The target is an enoyl-CoA hydratase/isomerase family protein from Actinomycetes.

Target sequence: MIERESVDGVEVVRLAHGKVNALDVELVTAIVETFTALADGPARPVVLTGAGNAFCAGVDLRRVLDGGTSYVRRFMPALADAFEAVFNLGRPVVAAVNGHAIAGGCILVSACDHRVMGEAGRIGVTELAVGVPFPLSAMEILRFAAGDGPARRAVFDASTFTADEALIRGLVDEVVDSTDVVSRAVEVARRLSDSIPAETFQFTKRQLRHEVNGRLQRLRPAQDPIATRLWETALEDGAIGAYMERLRGG

Starting minibinder sequence: WKEEVREHKEKLEKVKTEEEWNALYKEVNALFDRILAALSSPKDRAEAPQAQNDFVLLMLLHLAYGPD

Folding the sequences together gives this model.
Amino acid sequence: MIERESVDGVEVVRLAHGKVNALDVELVTAIVETFTALADGPARPVVLTGAGNAFCAGVDLRRVLDGGTSYVRRFMPALADAFEAVFNLGRPVVAAVNGHAIAGGCILVSACDHRVMGEAGRIGVTELAVGVPFPLSAMEILRFAAGDGPARRAVFDASTFTADEALIRGLVDEVVDSTDVVSRAVEVARRLSDSIPAETFQFTKRQLRHEVNGRLQRLRPAQDPIATRLWETALEDGAIGAYMERLRGG
Amino acid sequence: WKEEVREHKEKLEKVKTEEEWNALYKEVNALFDRILAALSSPKDRAEAPQAQNDFVLLMLLHLAYGPD
Repeated sequence: MIERESVDGVEVVRLAHGKVNALDVELVTAIVETFTALADGPARPVVLTGAGNAFCAGVDLRRVLDGGTSYVRRFMPALADAFEAVFNLGRPVVAAVNGHAIAGGCILVSACDHRVMGEAGRIGVTELAVGVPFPLSAMEILRFAAGDGPARRAVFDASTFTADEALIRGLVDEVVDSTDVVSRAVEVARRLSDSIPAETFQFTKRQLRHEVNGRLQRLRPAQDPIATRLWETALEDGAIGAYMERLRGG
Repeated sequence: WKEEVREHKEKLEKVKTEEEWNALYKEVNALFDRILAALSSPKDRAEAPQAQNDFVLLMLLHLAYGPD
């Protein structure tokens, strides 16, 4: 599910789950475990990337349809925990967006400290087109990374963007040739780690995220059950299945 | 343009390998580049970007789950 490799003192964390790295309870649990282990281990900078044609294509809607509301209740808290685990790792984390980063995949990109994207993929948040809301962590991280205006527009557009459009919108920090994405991300991660004392980086990162984390602590217990119930309603009312059929019907 | 999009969706149903998938993805990007460059009507200019977005999402579903 997750592959790890050391490249020039940078820990490359590669999502390798199915063909498109779709988020299910197993993958999100593995993300939390991996980032917890990284926090307890050597203070190496991190690159987060995907195997294959996608960085991460978002929530595995087939698993949601098959698992029903009991799966949704188990999955949604684990998803939110995974977003926060990436967001709060106390060292440089650079996204190597090797391909498509859709919905929760876009949120994982947004949780990183710097975001390098290849030319060929698309990125965006499609939740509202599916008929489902965001857990609070996803909304807060997107707003933090892109700014309130661009985040609002991306959310209500409920669509995907090319790498060049994503750069203009503030969804990524740089666009490179697709063959250079991982090597460029490693270069940036190394530079941040080499040029900034580790404790200074950690403190500054925590300082920047302080208000987001404060809101999550205060508001997540009340808001996330509402978001989970809205996912359940979208599942029960057939909105999720209808979305998938609309894509096939054109 | 809509007929061309439909024809490419039919091609997707026949894709069996990642190499074929990658080739079709390039064709679809080129197709929509031509469509968007040639459109003048406000209705078509609004619809074509959504159709492109939906096609890419459909291709990801096909990669993840096969033609079903």

None of these binders has been made or assayed; all structures and binding effects are predictions.

The first design puts alanine in place of the binder's Leu63, and its computed affinity declines relative to the starting sequence, which serves as the reference. From the third helix, leucine packs against the target's Lys19, Val20 and Asn53, whereas alanine only grazes Lys19 and Val20. The binder's Trp21, Tyr25 and Ala64 also lose contacts, suggesting that a long side chain here helps seat the surrounding interface.

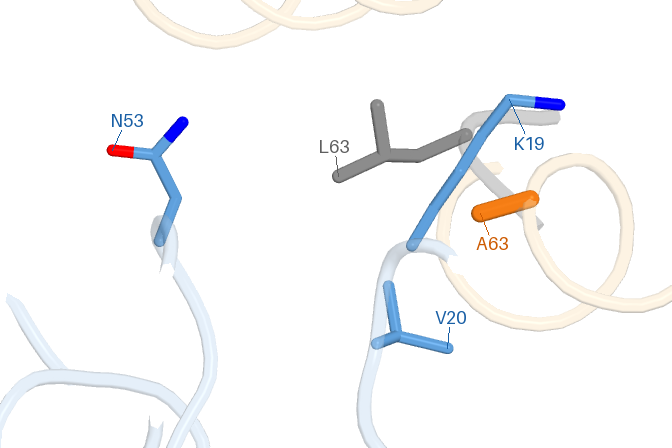
Alanine in place of Leu63 beside target Lys19, Val20 and Asn53, with the old side chain gray, the new one orange and target residues blue. In every panel, a dashed line is a polar contact in that particular model; the discussion ignores those that don't recur across predictions.

With tryptophan in place of Ala64, the predicted effect is severely detrimental. Alanine rests on the target's Val20, and the indole extends that contact to Ala22, Ala57, Val59 and Asp60. Meanwhile, binder Trp21 leaves target Asn53 and binder Leu58 leaves target Leu247. The ring probably finds room only by shifting the binder.

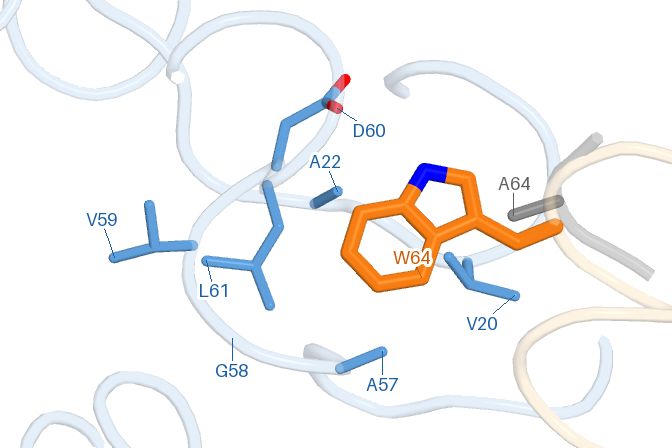
Tryptophan in place of Ala64, with target Val20, Ala22 and the stretch from Ala57 to Leu61.

Phenylalanine in place of Leu57 is expected to lose a great deal of affinity. Leucine lies against the target's Ile102 and Leu247, a good match of aliphatic surfaces. The variant cannot be placed reliably on the target, so its contacts are unknown, but a rigid ring may be too large for this site.

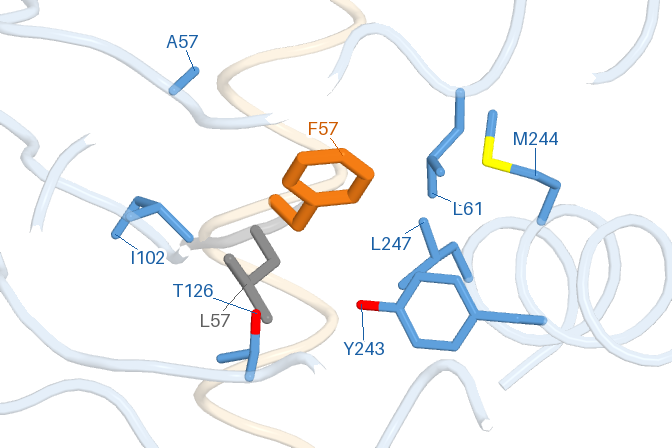
Phenylalanine in place of Leu57, among target residues including Ile102, Thr126, Met244 and Leu247.

With threonine in place of Ala64, modelled recognition of the target is poorer than in the reference. Threonine keeps the contact with target Val20, and binder Tyr65 adds a hydrogen bond to the backbone of target Arg62, so the contacts do not explain the decline. Together with the tryptophan result, it suggests a preference for a small residue; alanine also suits a helix better than branched threonine does.

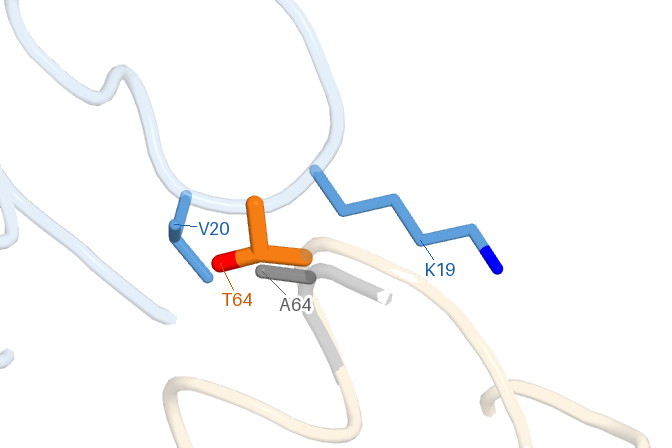
Threonine in place of Ala64, near target Lys19 and Val20.

Glutamine in place of Glu18, on the second helix, lowers affinity in silico. Glutamate only brushes the target's Lys19 and Asn53, while glutamine hydrogen-bonds to that asparagine. However, binder Trp21 loses its packing on the same residue, and binder Tyr25 loses its hydrogen bond to the backbone of target Ala120. These losses, perhaps with the removal of a negative charge near Lys19, appear to outweigh the new bond.

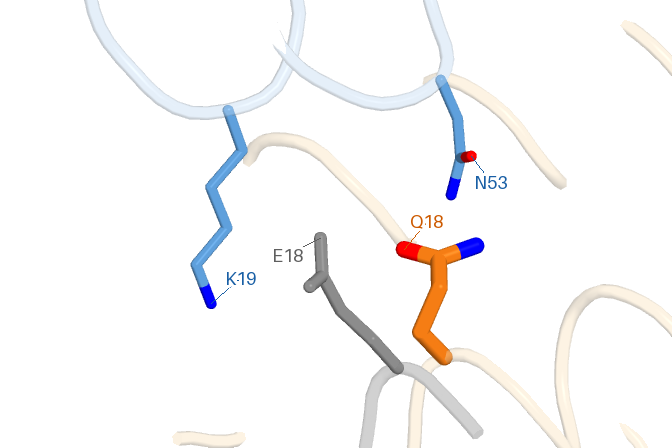
Glutamine in place of Glu18, with target Lys19 and Asn53.

For glutamine in place of Leu60, the computed verdict is strongly detrimental. Leucine packs against the target's His100, and the variant has no dependable bound arrangement. A plausible reason is that a polar amide is costly to bury where a nonpolar side chain covered the histidine.

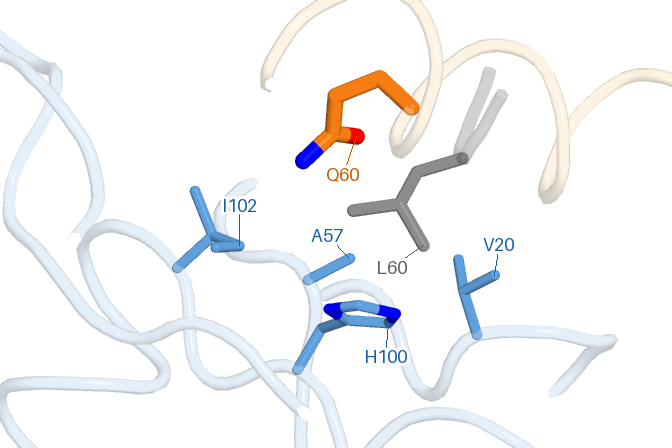
Glutamine in place of Leu60, overlaid on the reference pose, with target Val20, Ala57, His100 and Ile102.

Phenylalanine in place of Leu60 is predicted to lose affinity. The ring retains target His100 and reaches Val20 and Ala54, while binder Tyr25 gains a hydrogen bond to His100. Those additions do not account for the loss. Since phenylalanine costs less than glutamine, the position seems to need nonpolar character first and leucine's shape second.

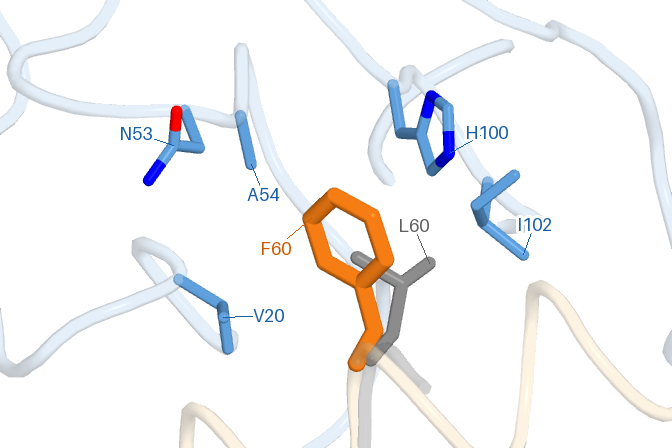
Phenylalanine in place of Leu60, with target Val20, Asn53, Ala54, His100 and Ile102.

With phenylalanine in place of Val56, predicted recognition improves over the reference. Valine, on the third helix, packs only against the target's Arg122; phenylalanine also reaches His100, Ile102 and Thr160. Binder Leu60 gains target Ala57 and Ile102, although binder Trp21 slips from target Asn53. The ring apparently fills space that valine leaves empty, and this design becomes the reference.

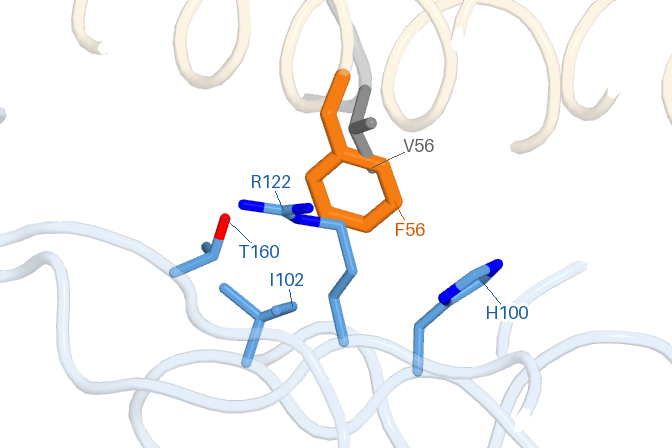
Phenylalanine in place of Val56, with target His100, Ile102, Arg122 and Thr160.

Tryptophan in place of the new Phe56 sends computed affinity far below the reference. The indole retains target Arg122 but gives up His100, Ile102 and Thr160. The space that accepts a phenyl ring is probably too narrow for a fused one.

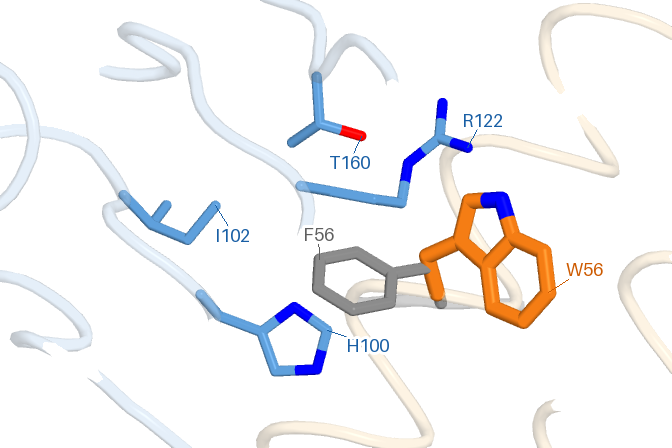
Tryptophan in place of Phe56, with target His100, Ile102, Arg122 and Thr160.

Serine in place of Asn22, on the second helix, is inconsequential by prediction. Asparagine hydrogen-bonds to the target's Asn53, which the shorter serine hardly reaches. Binder Leu63 also leaves that residue, while binder Glu18 forms a salt bridge with target Lys19. Either the changes offset each other or the hydrogen bond is worth little. The reference keeps Asn22.

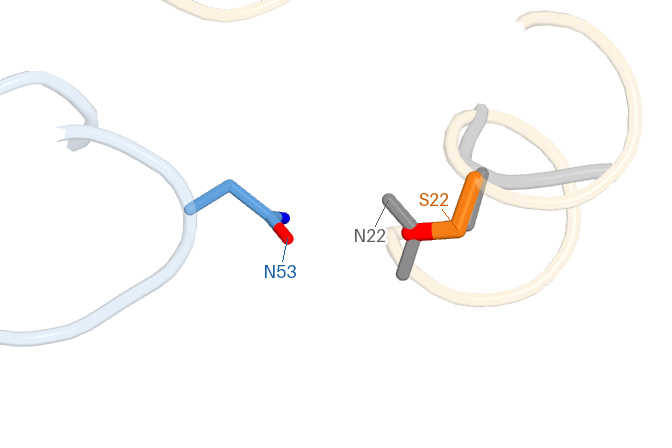
Serine in place of Asn22, beside target Asn53.

Phenylalanine in place of Trp21 is expected to weaken binding. Both rings make only glancing contact with the target's Asn53 and His100, but with the smaller one, binder Leu60 no longer packs on target Ala57 and Ile102. Tryptophan may therefore act indirectly, bracing the third helix from the second.

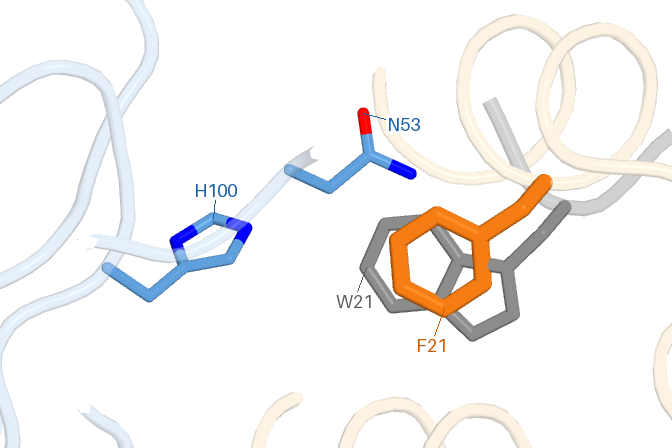
Phenylalanine in place of Trp21, with target Asn53 and His100.

With aspartate in place of Asn22, modelled recognition equals that of the reference. The similarly shaped carboxylate preserves the hydrogen bond to target Asn53, and the added charge brings no evident benefit, so the substitution is not retained.

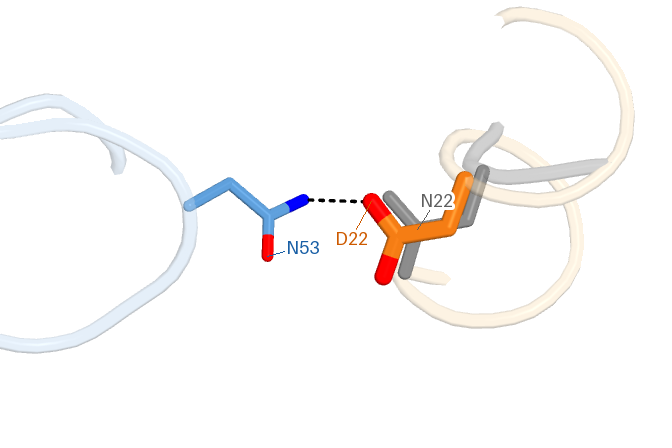
Aspartate in place of Asn22, beside target Asn53.

Glutamate in place of Asn22 likewise leaves affinity on par with the reference in silico. It both hydrogen-bonds to and packs against target Asn53, while binder Leu63 loses that residue and binder Leu60 loses target Ala57. Position 22 seems indifferent to modest changes in length and charge, and asparagine stays.

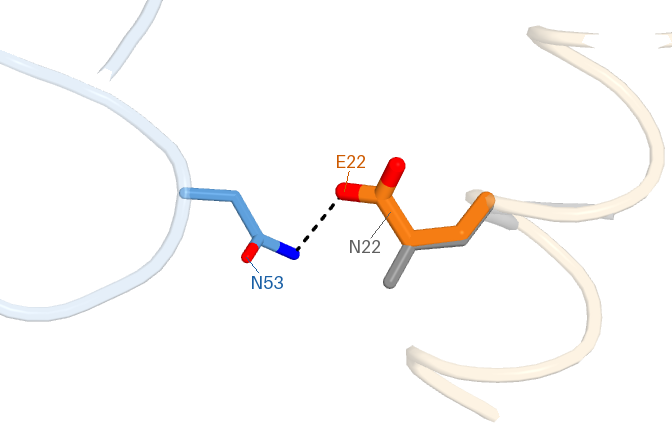
Glutamate in place of Asn22, beside target Asn53.

For methionine in place of Gly66, in the loop after the third helix, the predicted effect is beneficial. Glycine has no persistent contact, and methionine merely skims the target's Lys19. Elsewhere, binder Glu18 forms a salt bridge with Lys19, binder Leu63 packs against that lysine, and binder Leu61 reaches target Met244. The gain is probably indirect, perhaps because replacing a flexible glycine steadies the end of the helix. Met66 joins Phe56 in the reference.

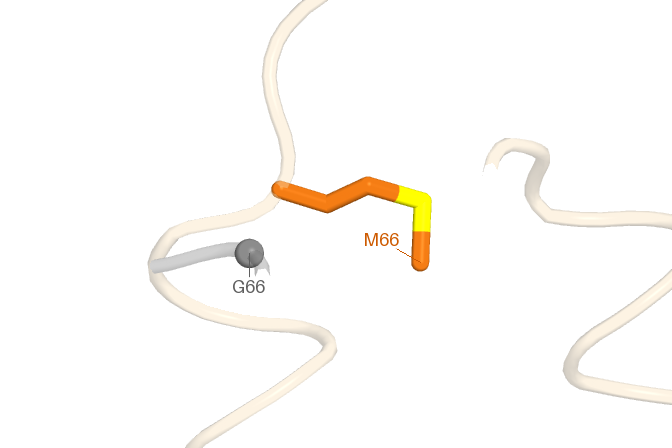
Methionine in place of Gly66, with no target residue near enough to be drawn.

Glutamine in place of Leu63 is expected to keep the affinity of the reference. It preserves packing on target Val20, gives up Lys19 and exchanges packing on target Asn53 for a hydrogen bond. Among other shifts, binder Trp21 settles on target His100, while binder Glu18 loses its salt bridge. Given the earlier result with alanine, reach seems to matter more here than strict hydrophobicity. Leucine is retained.

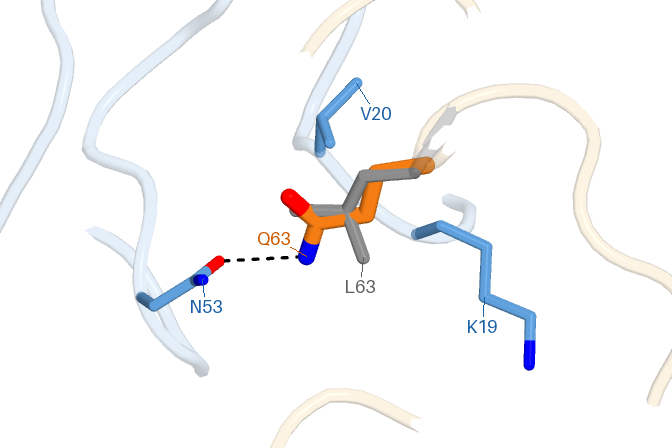
Glutamine in place of Leu63, with target Lys19, Val20 and Asn53.

With lysine in place of Pro49, computed recognition improves over the reference. Proline, early in the third helix, has no lasting contact with the target, whereas lysine forms a salt bridge with target Glu165. Binder Leu63 loses its packing on target Lys19. The charge pair is the likely source of the gain, though removing proline may also help the helix. Lys49 is carried forward.

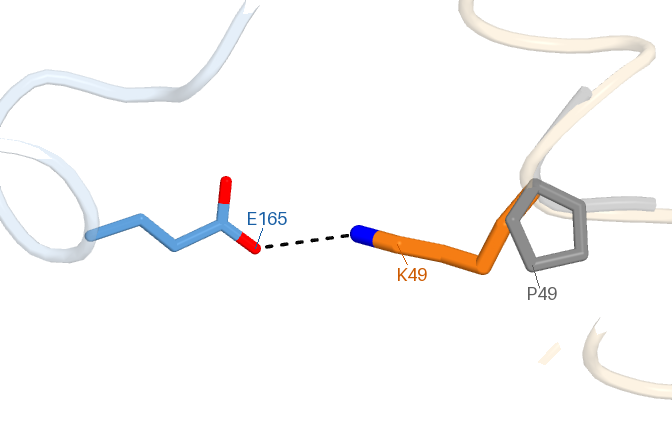
Lysine in place of Pro49, with target Glu165.

Tyrosine in place of Phe56 lowers affinity in silico. Like tryptophan, it holds target Arg122 but loses His100, Ile102 and Thr160. Binder Leu60 also leaves target Ala57, and new packing by binder Leu63 and Met66 on target Lys19 does not appear to compensate. The site may have neither room nor a polar partner for the hydroxyl, and phenylalanine stays.

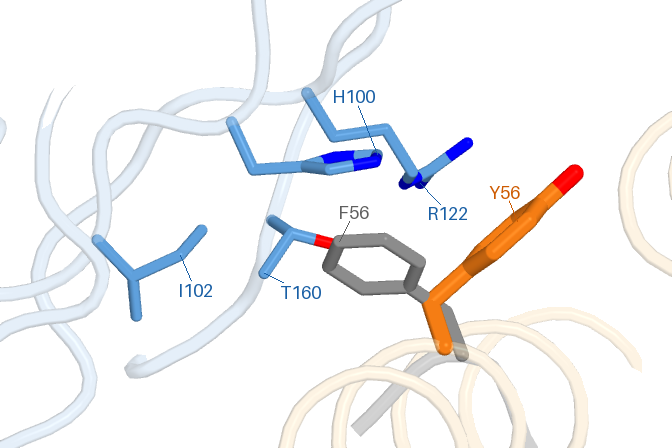
Tyrosine in place of Phe56, with target His100, Ile102, Arg122 and Thr160.

The best design overall carries Lys49, Phe56 and Met66. It is predicted to bind far better than the starting sequence, and its interface is modelled with confidence.

Final sequence: WKEEVREHKEKLEKVKTEEEWNALYKEVNALFDRILAALSSPKDRAEAKQAQNDFFLLMLLHLAYMPD

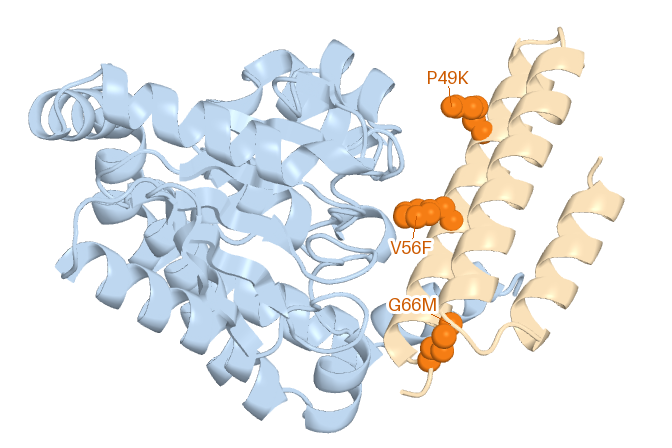
The final complex, with the target pale blue, the binder pale orange and the side chains that differ from the start as orange spheres.

The predictions favor a closely fitted nonpolar face on the binder's third helix. Position 56 suits phenylalanine, lying against target His100, Ile102, Arg122 and Thr160. Leucine is preferred at 57, against target Thr126 and Leu247, and at 60, against target Ala57, His100 and Ile102. Beside target Val20, position 63 takes a side chain as long as leucine or glutamine, while 64 does best as alanine.

Around this core, the predictions favor lysine at 49 facing target Glu165, glutamate at 18 facing target Lys19, tryptophan at 21 and methionine over glycine at 66. Position 22 accepts several polar residues. Other binder contacts are present but were never varied: Tyr25 with target His100 and Ala120, Asn53 with target Ser159 and Thr160, Leu58 and Leu61 with target Leu247, Tyr65 with target Asp60 and Arg62, and Asp68 with target Lys19.

The predictions disfavor aromatic rings at 57, 60 and 64, tyrosine or tryptophan at 56, glutamine at 18 or 60, threonine at 64, and smaller side chains at 21 or 63. Added contacts alone are a poor guide on this surface, where the fit of each side chain appears to count for more.